Researcher: The target is a gamma-butyrobetaine hydroxylase-like N-terminal domain-containing protein from unclassified Gemmatimonadota, possibly just one domain of it.

Target sequence: MATKPVPLEVTRANQCDVRIRWSDGHDAVYPAPYLRERCPCAICQKADSPEHAGVQLLAIAAVGQYAIQLAWSDGHAAGVYSYDYLRGICPCSQCATES

Starting minibinder, 81 residues: GLPYSDEDLEYMLKNAKKGKPEKEEFPDGKIYTKYTFTLTDKKGKEVIAIFYTDNEDLLKKGVNVFVPVDDDTMRLMRIPN

Backbone model:
């Protein structure tokens, strides 16, 4: 986590997956509901997350040089996901095990 | 129009137009300056790339923004100052 990889490409794949190709060579696939459930905004942190099946990523915007705002098909766009945060919640088998 | 080749993207980034900055408050109360970049391809079609910042000095050095390269893919690309 000391390195600061950046997302080089963000791709919508397989109808409901979000693929991120990272600058350090890591290639991560996040199910869209997985990312939506983990929205770090203050509203989402306080609420019980409802089912997000079928949610789609509609748009992204850069925030500083350190984060991405994600806009979702359910109308939620308040989440600012830092690059470090996205990397820390990567669901791949290597990343899913915290060291 | 989409999809864009590397040559298309180079042209579009070189000619990007920075729109009027606007303040936007996020639901957590944090205020960002929103910059809207208009990228125009050789056929005159426009695409939009948005950059939020609370540090406007970043624009003096160029910024990286997400630019659509096909219907499903956004690529992080640099817009120089």
């Amino acid at each position: 986590m000391a390195t600061k990889p950046v997302p080089l490409e963000v791709t919508r794949a397989n109808q409901c997956d979000v693929r991120i190709r990272w600058s350090d060579g890591h290639d991560a696939v996040y199910p869209a509901p997985y990312l939506r459930e983990r929205c770090p905004c203050a509203i989402c942190q306080k609420a019980d997350s409802p089912e997000h099946a079928g949610v789609q990523l509609l748009a992204i915007a850069a925030v500083g040089q350190y984060a991405i705002q994600l806009a979702w098909s359910d109308g939620h766009a308040a989440g600012v996901y830092s690059y470090d945060y996205l990397r820390g919640i990567c669901p791949c088998s290597q990343c899913a095990t915290e060291s | 129009g989409l999809p864009y080749s590397d040559e298309d993207l180079e042209y579009m980034l070189k000619n990007a137009k920075k729109g009027k900055p606007e303040k936007e408050e996020f639901p957590d109360g944090k205020i960002y300056t929103k910059y809207t970049f208009t990228l125009t391809d050789k056929k005159g079609k426009e695409v939009i790339a948005i950059f939020y910042t609370d540090n406007e000095d970043l624009l003096k050095k160029g910024v990286n923004v997400f630019v659509p390269v096909d219907d499903d893919t956004m690529r992080l690309m640099r817009i120089p100052n």

Where does the binder sit?

Modeller: Along two exposed strand edges, pairing its backbone with target L8, V10 and R12 on one side and A62 and G64 on the other. All structures and outcomes here are computed, so experiments might find different effects.

Researcher: What does the first trial, binder swaps Y52->T and D71->E, do?

Modeller: Predicted binding is reduced. Threonine keeps the backbone hydrogen bonds to target A62 and G64 but loses the ring's contact with A61 and V63, a plausible cost. Binder E71 still bonds to target R12 through its backbone, while neighbouring D72 loses its salt bridge there.

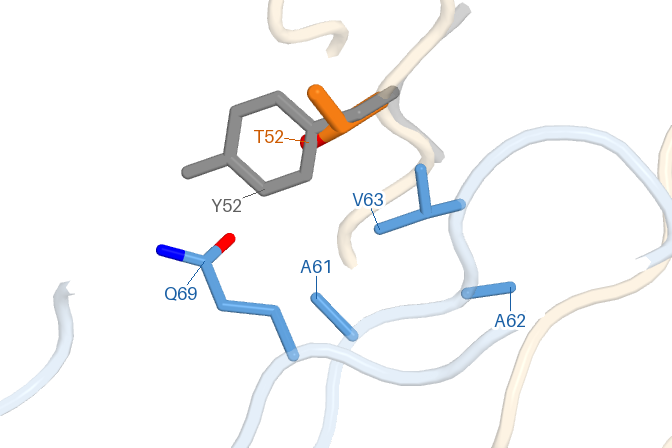
Y52->T near target A61, A62, V63 and Q69, with the old side chain gray, the new one orange and target residues blue. Dashes in these pictures mark polar contacts in a single prediction; the text counts only contacts that most of the models share.

Researcher: And P27->D with M74->W?

Modeller: The modelled interface improves, making this the incumbent. Methionine's side chain reaches only target I60, whereas tryptophan spreads across V10, R12 and L57 through I60, keeping the backbone bond to V10. Covering that largely hydrophobic patch probably explains the gain, since binder D27 only grazes target I43 and A78.

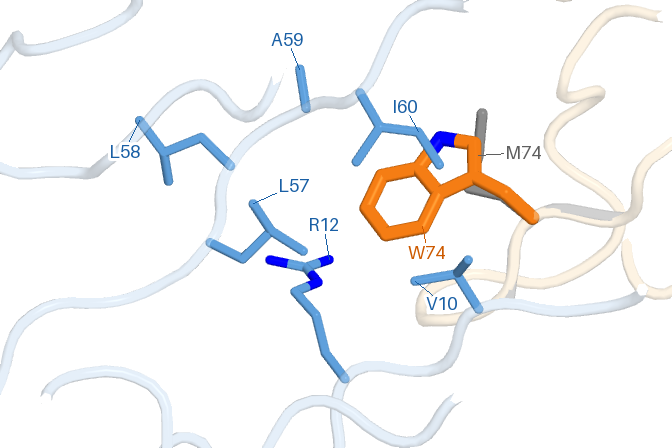
M74->W beside target V10, R12 and L57 through I60.

Researcher: What about D70->N, D72->N and W74->Y?

Modeller: That ranks far lower, with no reliable bound arrangement. The swaps remove two negative charges near target R12 and shrink the ring covering the hydrophobic patch, but their effects cannot be separated.

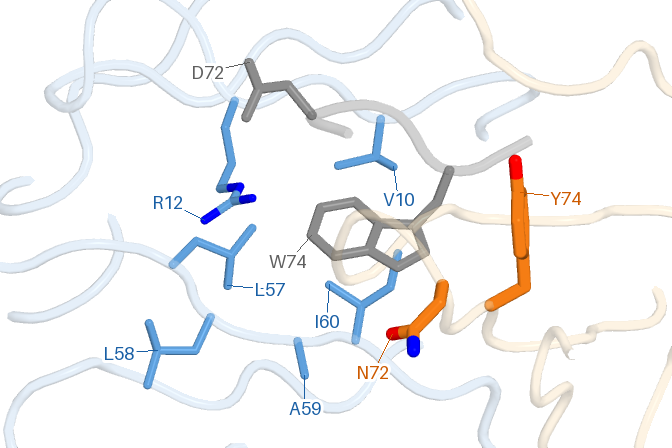
W74->Y and D72->N laid onto the incumbent's pose, near target V10, R12 and L57 through I60.

Researcher: Suppose Y52->T comes with F66->I?

Modeller: It is a poorer predicted binder. Threonine again gives up the tyrosine's side-chain contacts. Isoleucine at binder 66 retains target I60, A62 and I68 but misses P7 and V10, suggesting that phenylalanine's reach helps span the two strand edges.

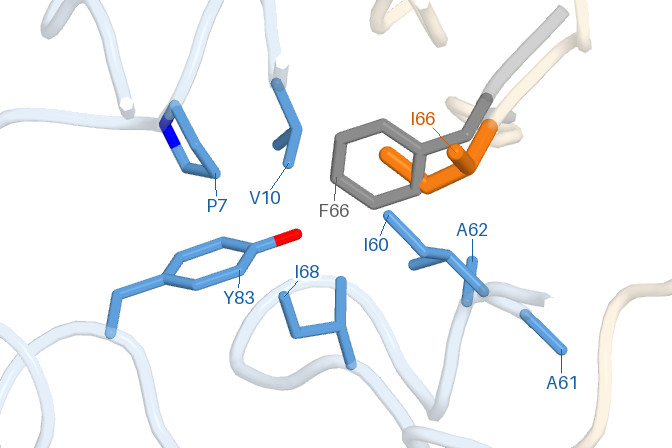
F66->I among target P7, V10, I60, A62 and I68.

Researcher: How do binder swaps D27->Y, V63->M and D72->E fare?

Modeller: They score below the incumbent. Tyrosine rests against target I43 and A78, but methionine loses a faint contact with Q65, and glutamate keeps only the backbone pairing with R12. The added ring evidently does not offset the other changes.

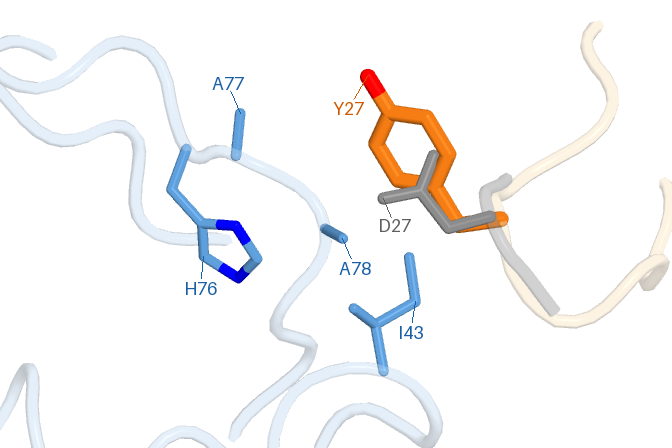
D27->Y near target I43, H76, A77 and A78.

Researcher: What happens with E24->K, E25->V and E46->T?

Modeller: Predicted binding is essentially unchanged. These binder strand positions have no lasting contact with the target before or after, which may be why losing their negative charges matters little.

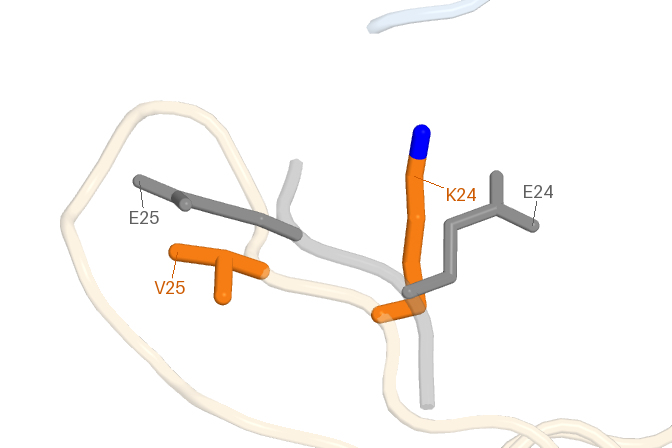
E24->K and E25->V, with no target residue close enough to draw.

Researcher: And V63->A, V65->Y and F66->L in the binder's fourth strand?

Modeller: The modelled interface deteriorates sharply and the binder shifts. Alanine still skims target Q65, and tyrosine meets G64 and Q65, but leucine contacts only V10 and Y83, abandoning I60, A62 and I68. Binder I50 also loses its backbone pairing with target A62. Either the added bulk or the lost phenylalanine could unsettle the fit.

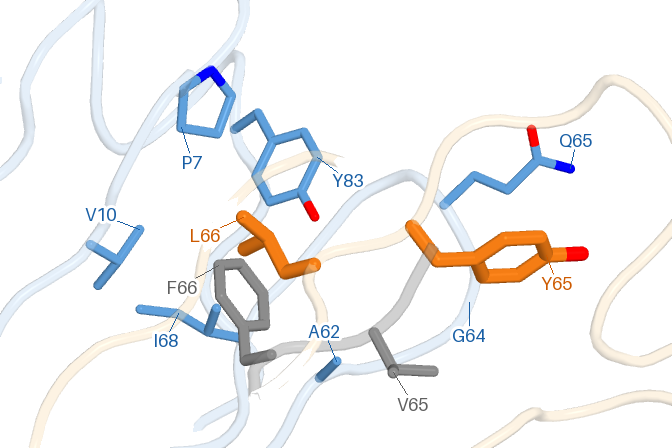
F66->L and V65->Y near target V10, A62, G64, Q65, I68 and Y83.

Researcher: What comes of D27->E, F66->R and R75->Q?

Modeller: Predicted binding is greatly reduced, and the binder finds no dependable placement. Arginine would bring a charge into the nonpolar surroundings of binder F66, and glutamine cannot keep R75's salt bridge to target E9. Both are plausible causes.

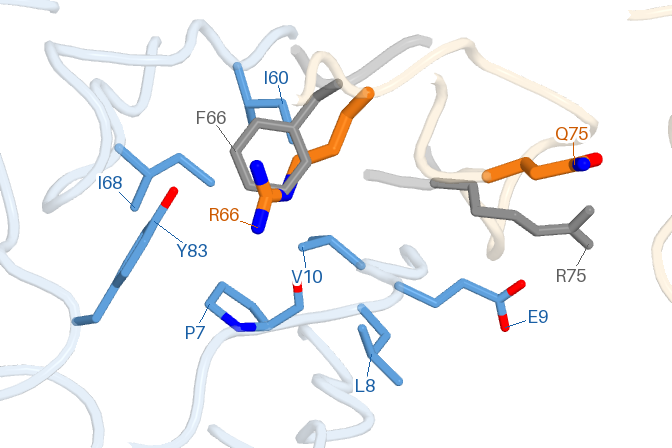
F66->R and R75->Q laid onto the incumbent's pose, near target E9, V10, I60 and I68.

Researcher: What if D27->P restores the proline, alongside V47->I?

Modeller: It ranks about level. Proline sits more snugly against target I43 and A78, while binder 47 stays off the interface. This supports tryptophan as the source of the earlier gain.

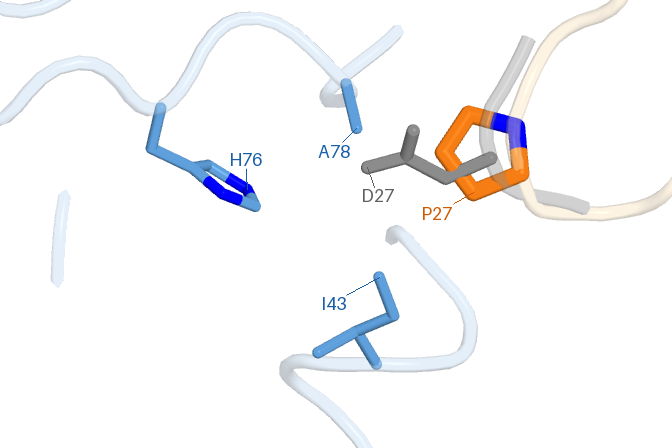
D27->P near target I43, H76 and A78.

Researcher: How about Y32->I, T73->S and W74->I?

Modeller: That scores far below the incumbent. Binder I32 no longer reaches target V63, and S73 hydrogen-bonds to target E9 instead of T11. Binder I74 keeps its backbone bond, but its side chain touches only I60, probably leaving much of the patch uncovered.

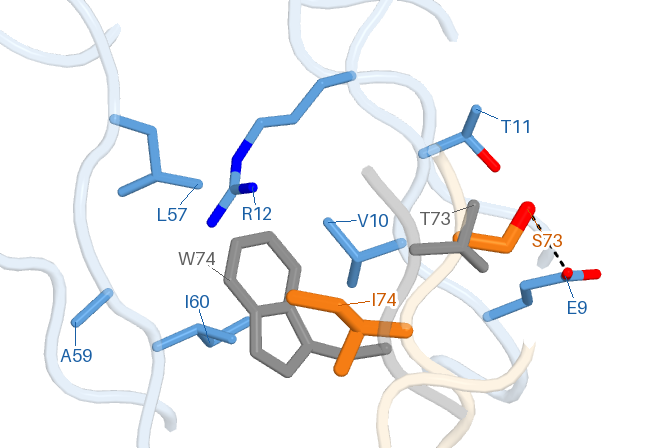
W74->I and T73->S near target E9, V10, T11, R12 and I60.

Researcher: And W74->I with F51->L and Y52->M?

Modeller: Predicted binding is reduced. Leucine preserves contact with target A62 and G64, while methionine holds V63 but loses A61 and Q69. Isoleucine again covers only I60. The backbone bonds at binder 52 and 74 survive, so pairing alone appears insufficient.

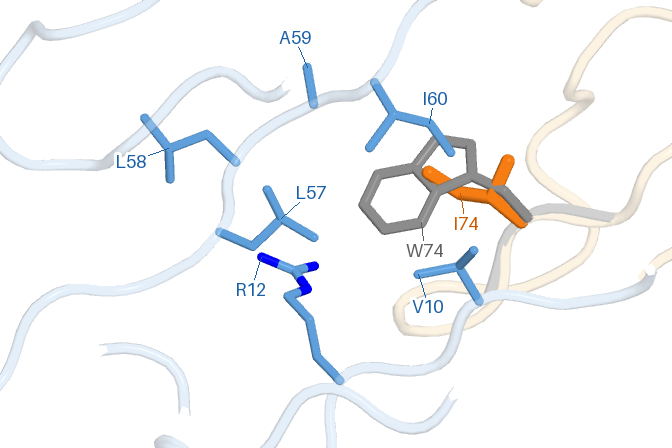
W74->I beside target V10, R12 and L57 through I60.

Researcher: What do D27->T and F51->H give?

Modeller: The design scores about the same. Threonine nestles against target I43 and A78, and histidine keeps G64 while losing A62. Binder N64 trades its bonds to target Q65 for one to the G64 backbone. A more polar ring seems tolerable at binder 51.

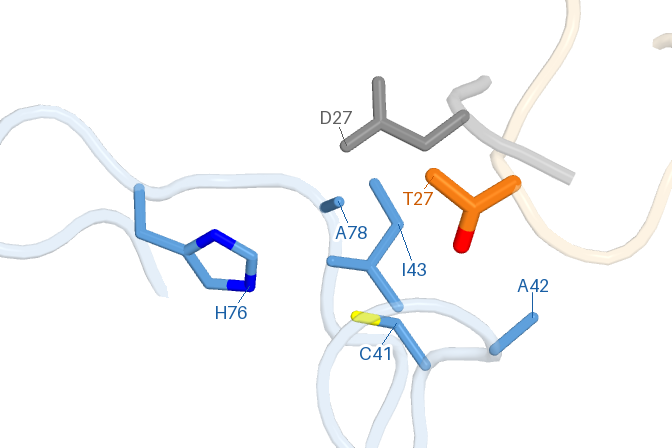
D27->T near target C41, A42, I43, H76 and A78.

Researcher: And F51->T, V65->L and D72->Q?

Modeller: This ranks lower. Threonine loses target G64 and only brushes A62, from which leucine withdraws. Glutamine keeps just the backbone pairing with R12, and binder N64 loses its bonds to target Q65. Several small losses may add up.

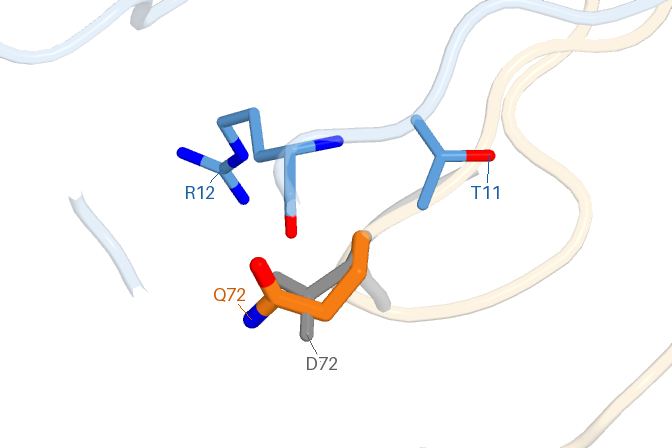
D72->Q beside target T11 and R12.

Researcher: What about G1->S, L13->V and K61->S?

Modeller: It is a better predicted binder and becomes the incumbent. These positions, at the binder's N terminus and in its helices, make no sustained target contact before or after. The contacts do not explain the gain.

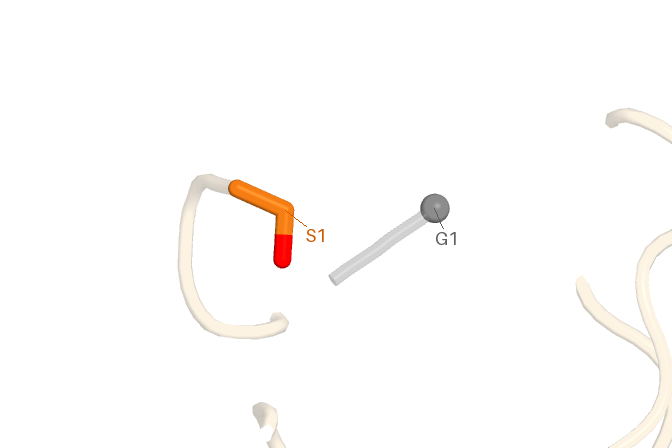
G1->S, with the old binder laid onto the new pose and no target residue close enough to draw.

Researcher: From there, how do binder swaps I48->E, N55->D and L58->E fare?

Modeller: Predicted binding holds about steady. Binder 48 and 55 stay clear of the target, and 58 only skims target G64 and Q65 with either side chain, so the new charges probably lie outside the closely fitted region.

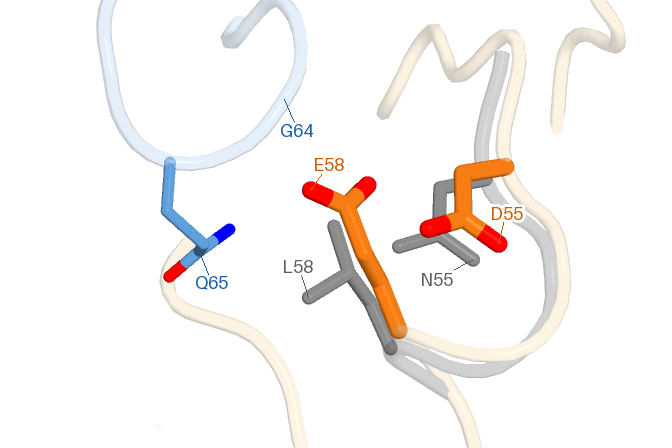
Binder L58->E and N55->D, with target G64 and Q65.

Researcher: And L58->E with E25->V and E46->T?

Modeller: The ranking hardly moves. Binder E58 again grazes target G64 and Q65, and the other two positions remain out of contact.

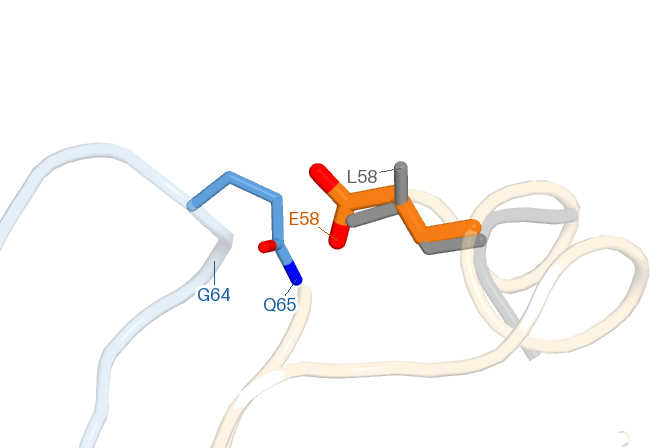
Binder L58->E near target G64 and Q65.

Researcher: What do P3->N, I48->E and D70->S do?

Modeller: They score level with the incumbent. Neither the old nor the new residues engage the target. Binder D70's charge looks dispensable, hinting that the earlier steep drop with D70->N owes more to the swaps at 72 or 74.

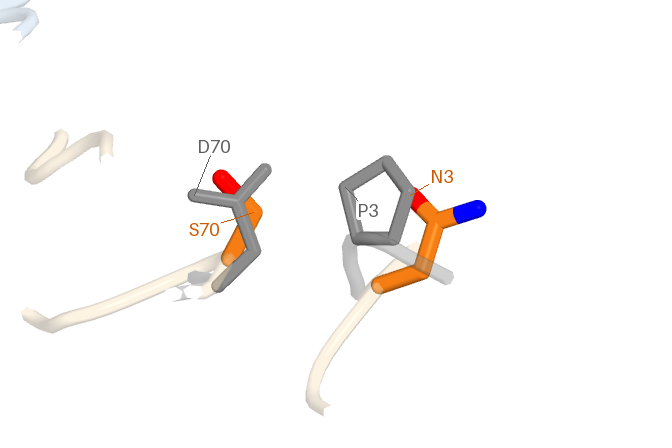
P3->N and D70->S, with no target residue close enough to draw.

Researcher: And E22->V with E25->V?

Modeller: Predicted binding is effectively unchanged. Valine generally suits a strand, but neither binder position gains any target contact.

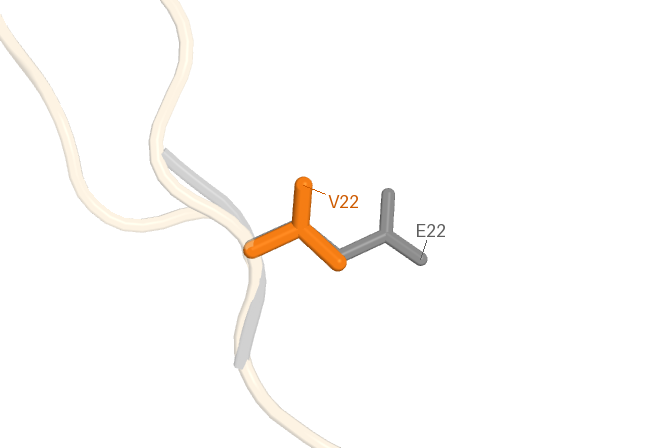
E22->V, with no target residue close enough to draw.

Researcher: Which design is best overall?

Modeller: The incumbent carrying P27->D, M74->W, G1->S, L13->V and K61->S, which ranks above the start.

Its sequence: SLPYSDEDLEYMVKNAKKGKPEKEEFDDGKIYTKYTFTLTDKKGKEVIAIFYTDNEDLLKSGVNVFVPVDDDTWRLMRIPN

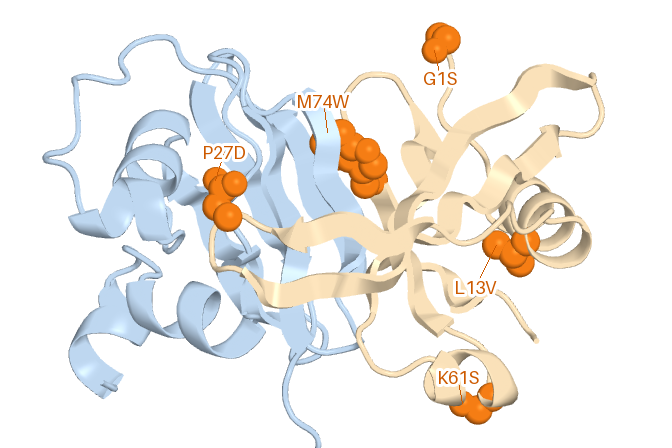
The final complex, with the target pale blue, the binder pale orange and side chains that differ from the start as orange spheres.

Researcher: So what does this target want from a binder?

Modeller: The predictions favor backbone pairing along both strand edges: binder 50 and 52 with target A62 and G64, and binder 72, 74 and 76 with target R12, V10 and L8. They also favor large aromatic side chains. Binder W74 covers target V10, R12 and L57 through I60; F66 spans target P7, V10, I60, A62 and I68; and Y52 lies over target A61 and V63, which binder Y32 also touches. Binder D72 and R75 complement the charges of target R12 and E9.

Binder 27 accepts aspartate, proline or threonine, 51 accepts phenylalanine or histidine, and several positions off the interface tolerate charge changes. The predictions argue against shrinking the rings at 52, 66 or 74, putting a charge at 66, or replacing D72. Every trial combines swaps, so these individual preferences remain inferences.